Engineer: An exposed strand edge offers backbone hydrogen bonds, but a binder must also suit the greasy and charged side chains around it. That is the problem on our target, a nucleotide-binding universal stress protein of the UspA family from Rhodanobacteraceae.

The target sequence: MKILIPVDGSAQSNRAARFVIRQWLQRGDLPDLTVVHVDLPLSAHIGGYLGAESVAQFHARNSELALRPVRRLLAKAGHIHEEVMCVGDPAEEIVRVATKGRHELIAMGSHGRGAVGSMFLGSVVLKVLSRSKVPVVVVR

The starting minibinder: MTSEEIMARLRRNHPEVAEKAKKVGAWIYPDGTIAVLLQLKGSPKLEMYKKVKEAIDQFVEEEEAAQ

Modelled complex:
Amino acid sequence: MKILIPVDGSAQSNRAARFVIRQWLQRGDLPDLTVVHVDLPLSAHIGGYLGAESVAQFHARNSELALRPVRRLLAKAGHIHEEVMCVGDPAEEIVRVATKGRHELIAMGSHGRGAVGSMFLGSVVLKVLSRSKVPVVVVR
Amino acid sequence: MTSEEIMARLRRNHPEVAEKAKKVGAWIYPDGTIAVLLQLKGSPKLEMYKKVKEAIDQFVEEEEAAQ
């Protein structure tokens, strides 16, 4: 089974990775795991000031920071995973990666960075649920 | 909880979401972790966003209250 795990570096997004470890890896299953981080694009104004090389470095650093906690979790579980780094709309990129990679499941936290405390489901999760051709697990 | 029980609750509370649900599931762990699985049929519409959110939020709220 091939599973996509979107992360943004928040505790909520890491709960999806913990769920996958608990539900499959600790039960002796060996799914193919891909972890994806989608960074938001800089505005055209700011991107113009910084230039293409600086913009790429900014996104690479953001992705490195967001991926670090899940790398530690999966390394501790002794599991090899693939990583994908994207820039764009999170829901669009998550569904695109799931489709191109022929993933069979998407596992997400209930909300990510910047979510307000009273919100149970974030807008990215809702958009993924509505666009995905494969089952989506939402972890709280 | 079985997929049939989840579908029965969904049909009672959110019949339009239940009609569009292709696959459902849930995992409830002793430490309070709740995971909800959903797959929708076809091409979702904007109005379906709100109904799906309501359905999942209600399920999670009820399970958290029940402990």

Analyst: All the structures and binding effects here come from computed predictions, not laboratory measurements. The binder's second strand pairs with target residues Val136 to Arg140, flanked by the binder's first strand and third helix. Each mutant is compared with the baseline, the best design so far.

Engineer: What about Y49W with E64Q? In the third helix, Tyr49 rests against target Lys127 and Ser130, and Glu64 forms a salt bridge with target Arg140.

Analyst: Predicted binding is stronger, so this becomes the baseline. Trp49 meets target Leu129 and Ser130, while Gln64 hydrogen-bonds to Arg140. The larger ring may cover the leucine better, though neither replacement is isolated.

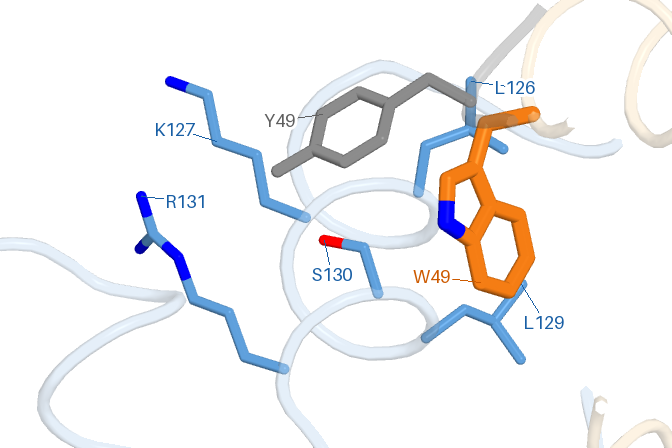
Y49W near target Lys127, Leu129 and Ser130, with the old side chain gray, the new one orange and target residues blue. Here and below, any dashes link polar atoms that lie close in one sampled model; only those that persist from model to model count as bonds in the text.

Engineer: And V36F, D57N and V60R? All three original residues touch target Phe120. Val36 also pairs with target Val138, and Asp57 hydrogen-bonds to the backbone of the Phe120 loop.

Analyst: Predicted affinity decreases sharply, and the baseline stands. No reliable bound arrangement emerges. Phenylalanine might crowd the paired strands, and arginine might repel target Arg140.

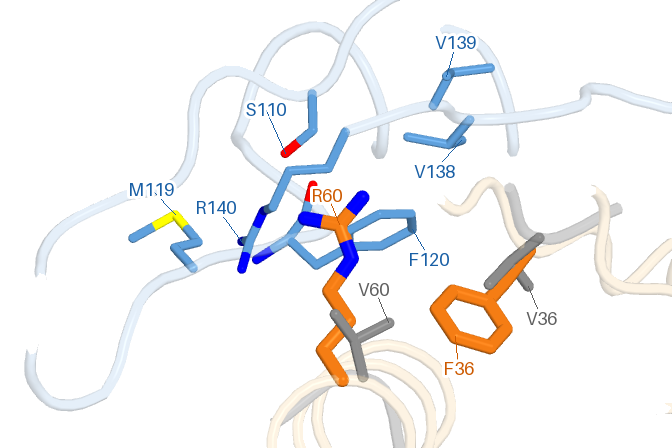
V36F and V60R laid onto the baseline pose, near target Phe120, Val138 and Arg140.

Engineer: How do W49Q, K53V and V60Y fare? On the target, Trp49 contacts Leu129 and Ser130, Lys53 contacts Met119 and Leu126, and Val60 contacts Phe120.

Analyst: Together they are predicted to be helpful, and all carry forward. Gln49 hydrogen-bonds to target Ser130, Val53 sits against target Leu121 and Leu126, and Tyr60 bonds to the backbone of target Val138. A polar group beside serine and a hydrocarbon beside leucines plausibly make a better match.

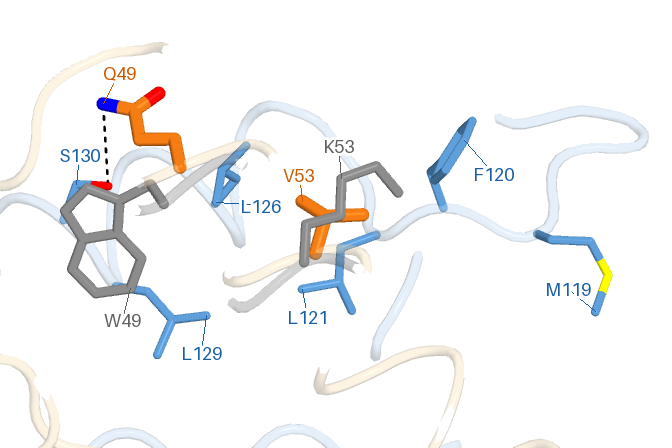
W49Q and K53V beside target Leu121, Leu126 and Ser130.

Engineer: Consider Y29L, Q39N and Y60V. Tyr29 lies against target Phe19 and Arg22 and hydrogen-bonds to target Gln23. Gln39 bonds to the target's Lys133 backbone and touches its Val134 and Pro135. Tyr60 has that Val138 bond.

Analyst: This mutant is predicted to destabilize the complex greatly. The hydrogen bonds from both tyrosines vanish, and the shorter Asn39 keeps its bond but loses Val134. Any of these losses could contribute.

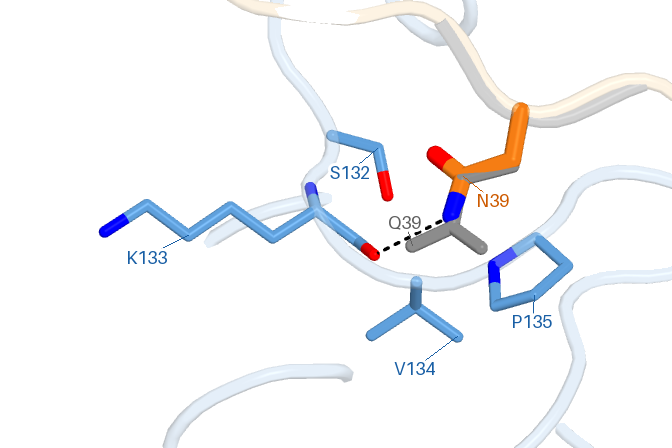
Q39N beside target Lys133, Val134 and Pro135.

Engineer: What happens with P44N and D57K? Pro44, in a loop, touches target Ser130. Asp57 now touches target Phe120 and forms a salt bridge with target Arg140.

Analyst: Predicted binding is much weaker. Asn44 has no lasting contact, and Lys57 keeps Phe120 without the salt bridge. Reversing a charge near arginine may be costly, as may losing proline's rigidity.

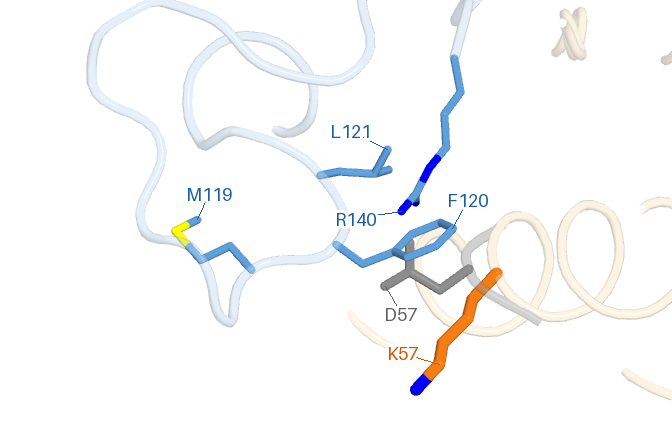
D57K near target Phe120 and Arg140.

Engineer: Take A35Y, V36F and V53Y. Ala35 faces target Phe19, Val36 pairs with target Val138, and Val53 meets target Leu121 and Leu126.

Analyst: The set is predicted to be very harmful. Tyr35 adds target Val139, but binder Ile34 loses its backbone bond to target Arg140, and binder Tyr29 leaves Phe19. The extra bulk probably pries open one end of the strand pairing.

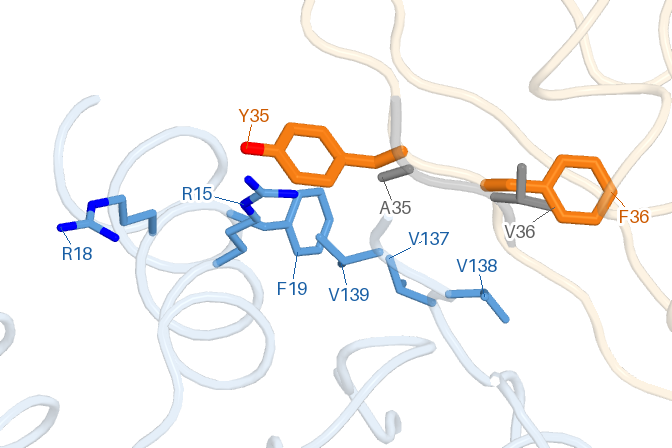
A35Y and V36F near target Phe19, Val138 and Val139.

Engineer: What of L38R with Y60Q? Leu38 pairs with target Val136 and leans on target Leu129, while Tyr60 contacts target Val138 and Arg140.

Analyst: Predicted affinity decreases steeply, and the binder cannot be placed with confidence. A likely difficulty is burying arginine's charge against a leucine.

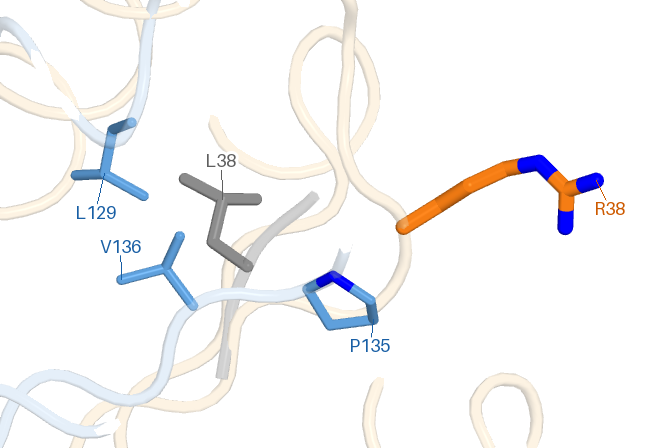
L38R laid onto the baseline pose, beside target Leu129, Pro135 and Val136.

Engineer: And K23R with Q39A? Binder Lys23 only grazes target Pro135, whereas Gln39 engages target Lys133 through Pro135.

Analyst: Here predicted binding is far weaker. Arg23 remains peripheral, and Ala39 retains only Pro135. Binder Gln49 also loses its bond to target Ser130. Alanine seems too short to cover this target loop.

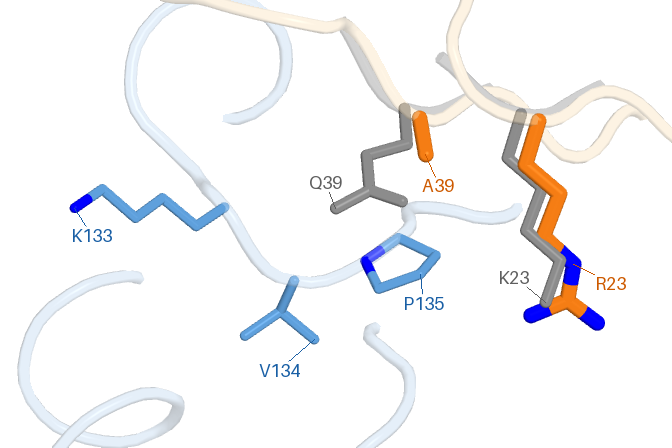
Q39A and K23R near target Lys133, Val134 and Pro135.

Engineer: How about A21I, Y60V and Q64E? Binder Ala21, in a loop, has no steady partner. Tyr60 bonds to target Val138, and Gln64 just brushes target Arg140.

Analyst: Predicted affinity increases, making this the baseline. Glu64 regains the Arg140 salt bridge, Val60 returns to target Phe120, and Ile21 makes no steady contact. The charge pair is a plausible contributor, but the contacts explain no role for Ile21.

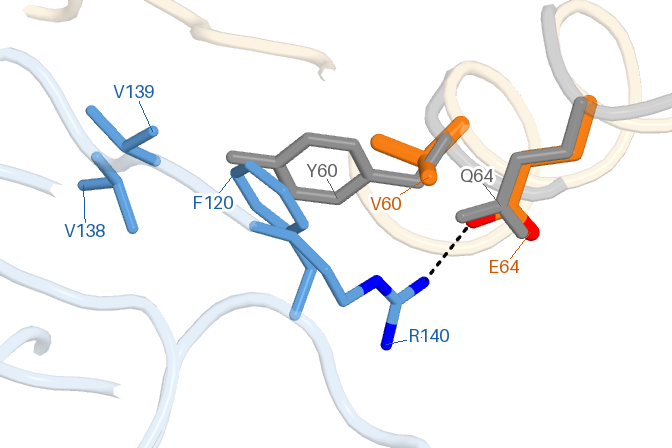
Y60V and Q64E near target Phe120, Val138 and Arg140.

Engineer: What do W27M, D31W and D57I do? In the first strand, Trp27 covers target Phe19, Gln23 and Val137. Asp31 forms a salt bridge with target Arg22, and Asp57 now bonds to the target's Phe120 backbone.

Analyst: They are predicted to destabilize the complex severely, leaving no trustworthy pose. Removing an aromatic surface and two carboxylates may release several anchors at once.

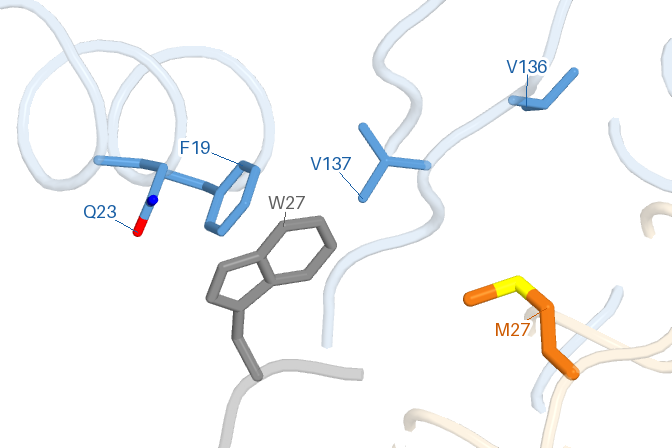
W27M laid onto the baseline pose, beside target Phe19, Gln23 and Val137.

Engineer: Consider L38V, L40K and V60Y. Both leucines touch target Leu129, Leu38 also reaches target Leu121, and Val60 meets target Phe120.

Analyst: Predicted binding is much weaker, with no dependable placement. Tyr60 appears in an earlier baseline, so suspicion falls on shrinking one leucine and putting a charge in place of the other at a hydrophobic patch.

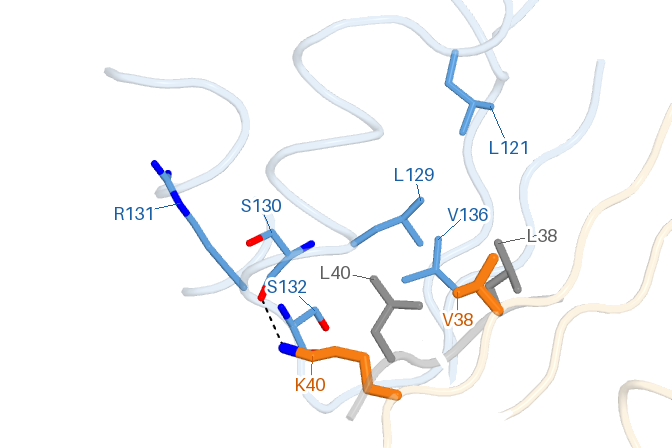
L38V and L40K near target Leu121, Leu129 and Val136.

Engineer: And W27F with V53K? Besides covering target Phe19 and Val137, Trp27 hydrogen-bonds to target Gln23. Val53 touches target Met119 and Leu126.

Analyst: The pair is predicted to be harmless, without a gain, so the baseline stays. Phe27 still touches Phe19 and Gln23 but loses Val137 and the hydrogen bond. Lys53 keeps both neighbors and bonds to the target's Leu121 backbone. Gains and losses may cancel.

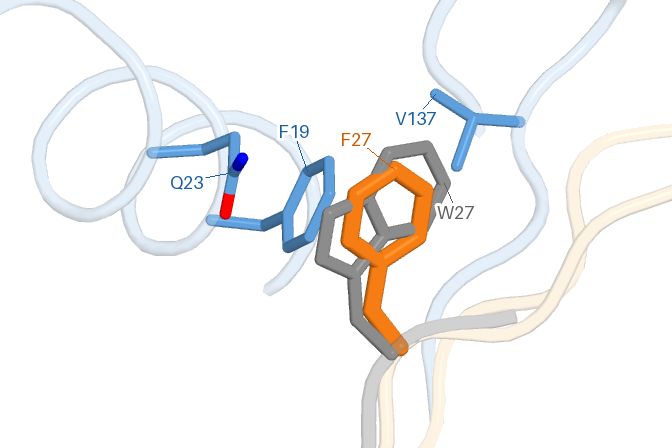
W27F beside target Phe19, Gln23 and Val137.

Engineer: What about A35T, S43N and V60S? Ala35 touches target Phe19, Ser43 bonds from a loop to the target's Ser130 backbone, and Val60 touches target Phe120.

Analyst: Predicted affinity decreases greatly. Thr35 adds target Val139, Asn43 loses the bond, and Ser60 stays against Phe120. Binder Trp27 also leaves target Val137, suggesting that even modest growth at position 35 could disturb it.

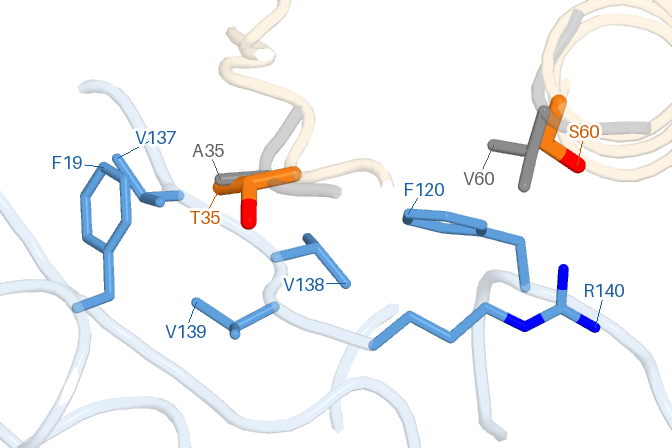
A35T and V60S near target Phe19, Phe120 and Val139.

Engineer: Take A35I, D57L and E64F. On the target, Ala35 meets Phe19, Asp57 meets Met119 and the Phe120 backbone, and Glu64 pairs with Arg140.

Analyst: This mutant is predicted to be very harmful. Ile35 reaches target Val139, while binder Trp27 loses its packing against the target. Leu57 makes only nonpolar contacts, and Phe64 has no steady partner. Crowding and lost polar anchors are both credible causes.

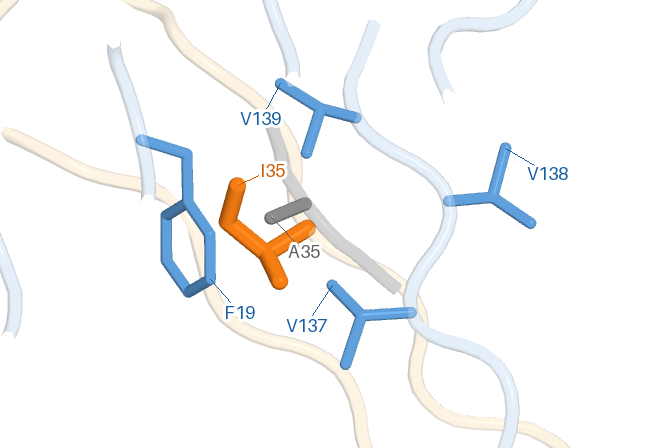
A35I beside target Phe19, Val137 and Val139.

Engineer: How do L38F, I56L and D57N fare? Leu38 touches target Leu121 and Leu129, Ile56 touches target Phe120 and Leu121, and Asp57 bonds to that loop's backbone.

Analyst: Predicted binding is far weaker. Phe38 keeps its backbone pairing but loses both leucines, Leu56 loses Phe120, and Asn57 bonds to the backbone of target Met119 instead. Shape appears to matter here as well as hydrophobicity.

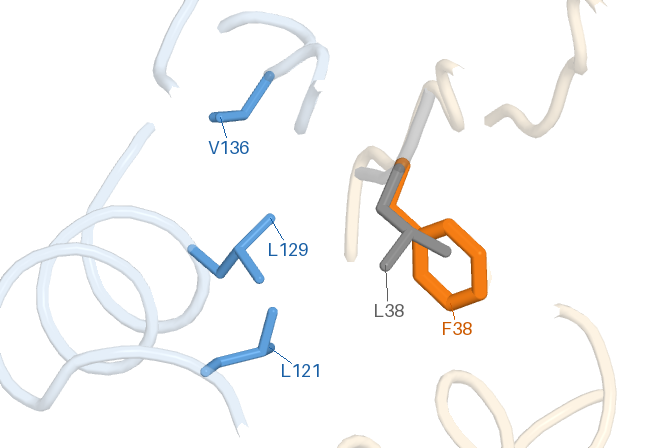
L38F near target Leu121, Leu129 and Val136.

Engineer: And D31W, A35L and Q39E? Asp31 pairs with target Arg22, Ala35 faces target Phe19, and Gln39 bonds to the target's Lys133 backbone.

Analyst: They are predicted to destabilize the complex greatly, and no convincing pose remains. Possible causes include the missing salt bridge, bulk at position 35, and glutamate's inability to donate a hydrogen bond.

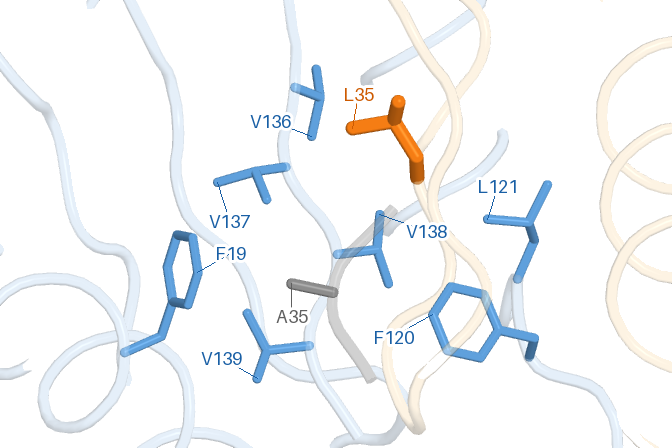
A35L laid onto the baseline pose, near target Phe19, Val137 and Val139.

Engineer: What happens with K23Y, Q39L and Q49L? Binder Lys23 grazes target Pro135, Gln39 spans target Lys133 to Pro135, and Gln49 touches target Leu126 and bonds to target Ser130.

Analyst: Predicted affinity is about unchanged, and the baseline holds. Tyr23 remains peripheral, Leu39 covers the same loop, and Leu49 lies against Leu126 and Ser130. Nonpolar packing may compensate for the lost hydrogen bonds.

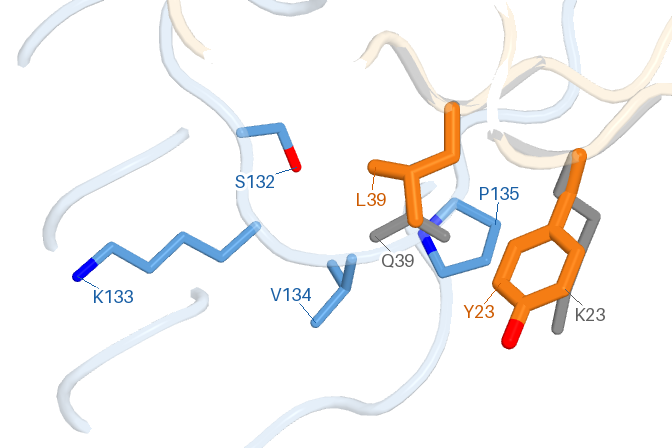
Q39L and K23Y beside target Lys133, Val134 and Pro135.

Engineer: Suppose V36I joins W27F and V53K. Val36 touches target Phe120 and pairs with target Val138. Trp27 covers target Phe19, Gln23 and Val137, and Val53 meets target Met119 and Leu126.

Analyst: This is predicted to be harmless, though it does not displace the baseline. Ile36 keeps valine's contacts, Phe27 again loses Val137, and Lys53 bonds to the target's Leu121 backbone. Since the other two replacements are neutral together, position 36 apparently has room for one more carbon.

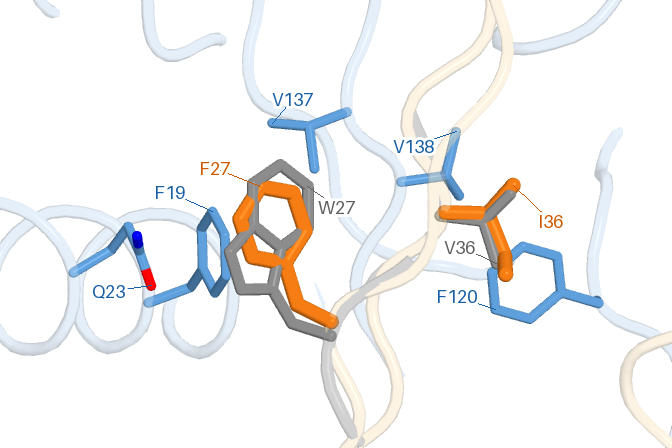
V36I and W27F near target Phe19, Phe120 and Val138.

Engineer: What about I34N, V53N and V60F? Ile34 pairs with the backbone of target Arg140, Val53 touches target Met119 and Leu126, and Val60 touches target Phe120.

Analyst: Predicted binding is weaker. Those contacts all persist, while Asn34 adds Phe120 and Asn53 bonds to the target's Leu121 backbone, so contacts do not explain the decline. Stripping water from amides beside hydrophobic residues might be the cost.

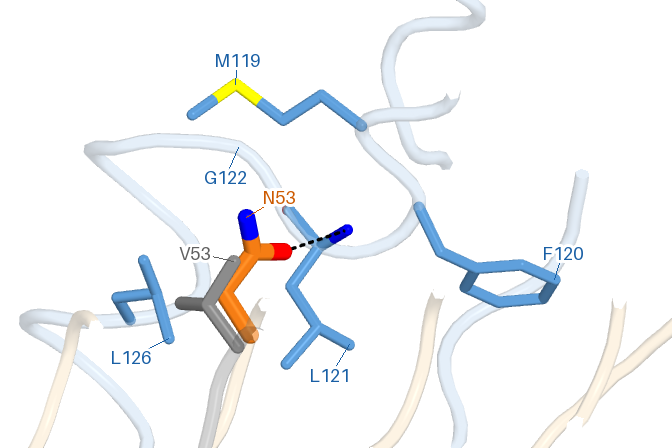
V53N beside target Met119, Leu121 and Leu126.

Engineer: Which design ranks highest overall?

Analyst: The baseline formed by A21I, Y60V and Q64E. Its net differences from the start are A21I, Y49Q and K53V. Its predicted binding is much stronger than the start's, and the interface is modelled with confidence.

Its sequence: MTSEEIMARLRRNHPEVAEKIKKVGAWIYPDGTIAVLLQLKGSPKLEMQKKVVEAIDQFVEEEEAAQ

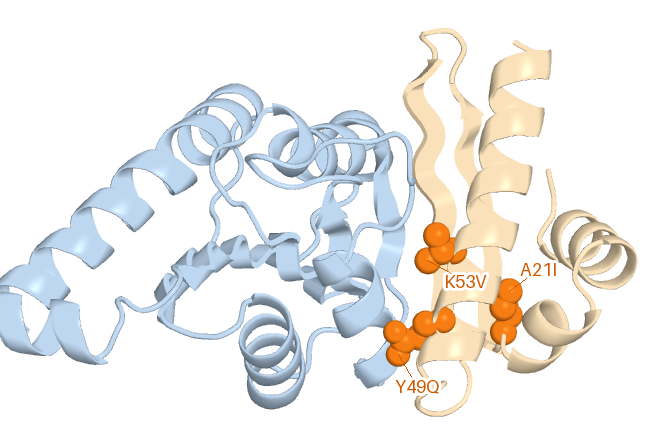
The final complex, with the target pale blue, the binder pale orange and side chains that differ from the start as orange spheres.

Engineer: So what does this target want from a binder?

Analyst: The predictions favor a strand whose positions 34, 36 and 38 pair with the backbone of target Arg140, Val138 and Val136. Because replacements come in groups, individual preferences are inferences. Along that strand they point to alanine at 35, valine or isoleucine at 36, leucines at 38 and 40 against target Leu129, and glutamine or leucine at 39.

On one flank, they favor aromatic residues at binder positions 27 and 29 over target Phe19, with Asp31 opposite target Arg22. On the other, they favor Ile56 and Val60 against target Phe120, Asp57 at that loop's backbone, and Glu64 opposite target Arg140. Binder position 49 accepts glutamine or leucine, and 53 accepts valine or lysine. They argue against enlarging Ala35, placing rings at 36 or 38, shortening Gln39, putting charge at 38 through 40, or giving up either Asp31 or Asp57.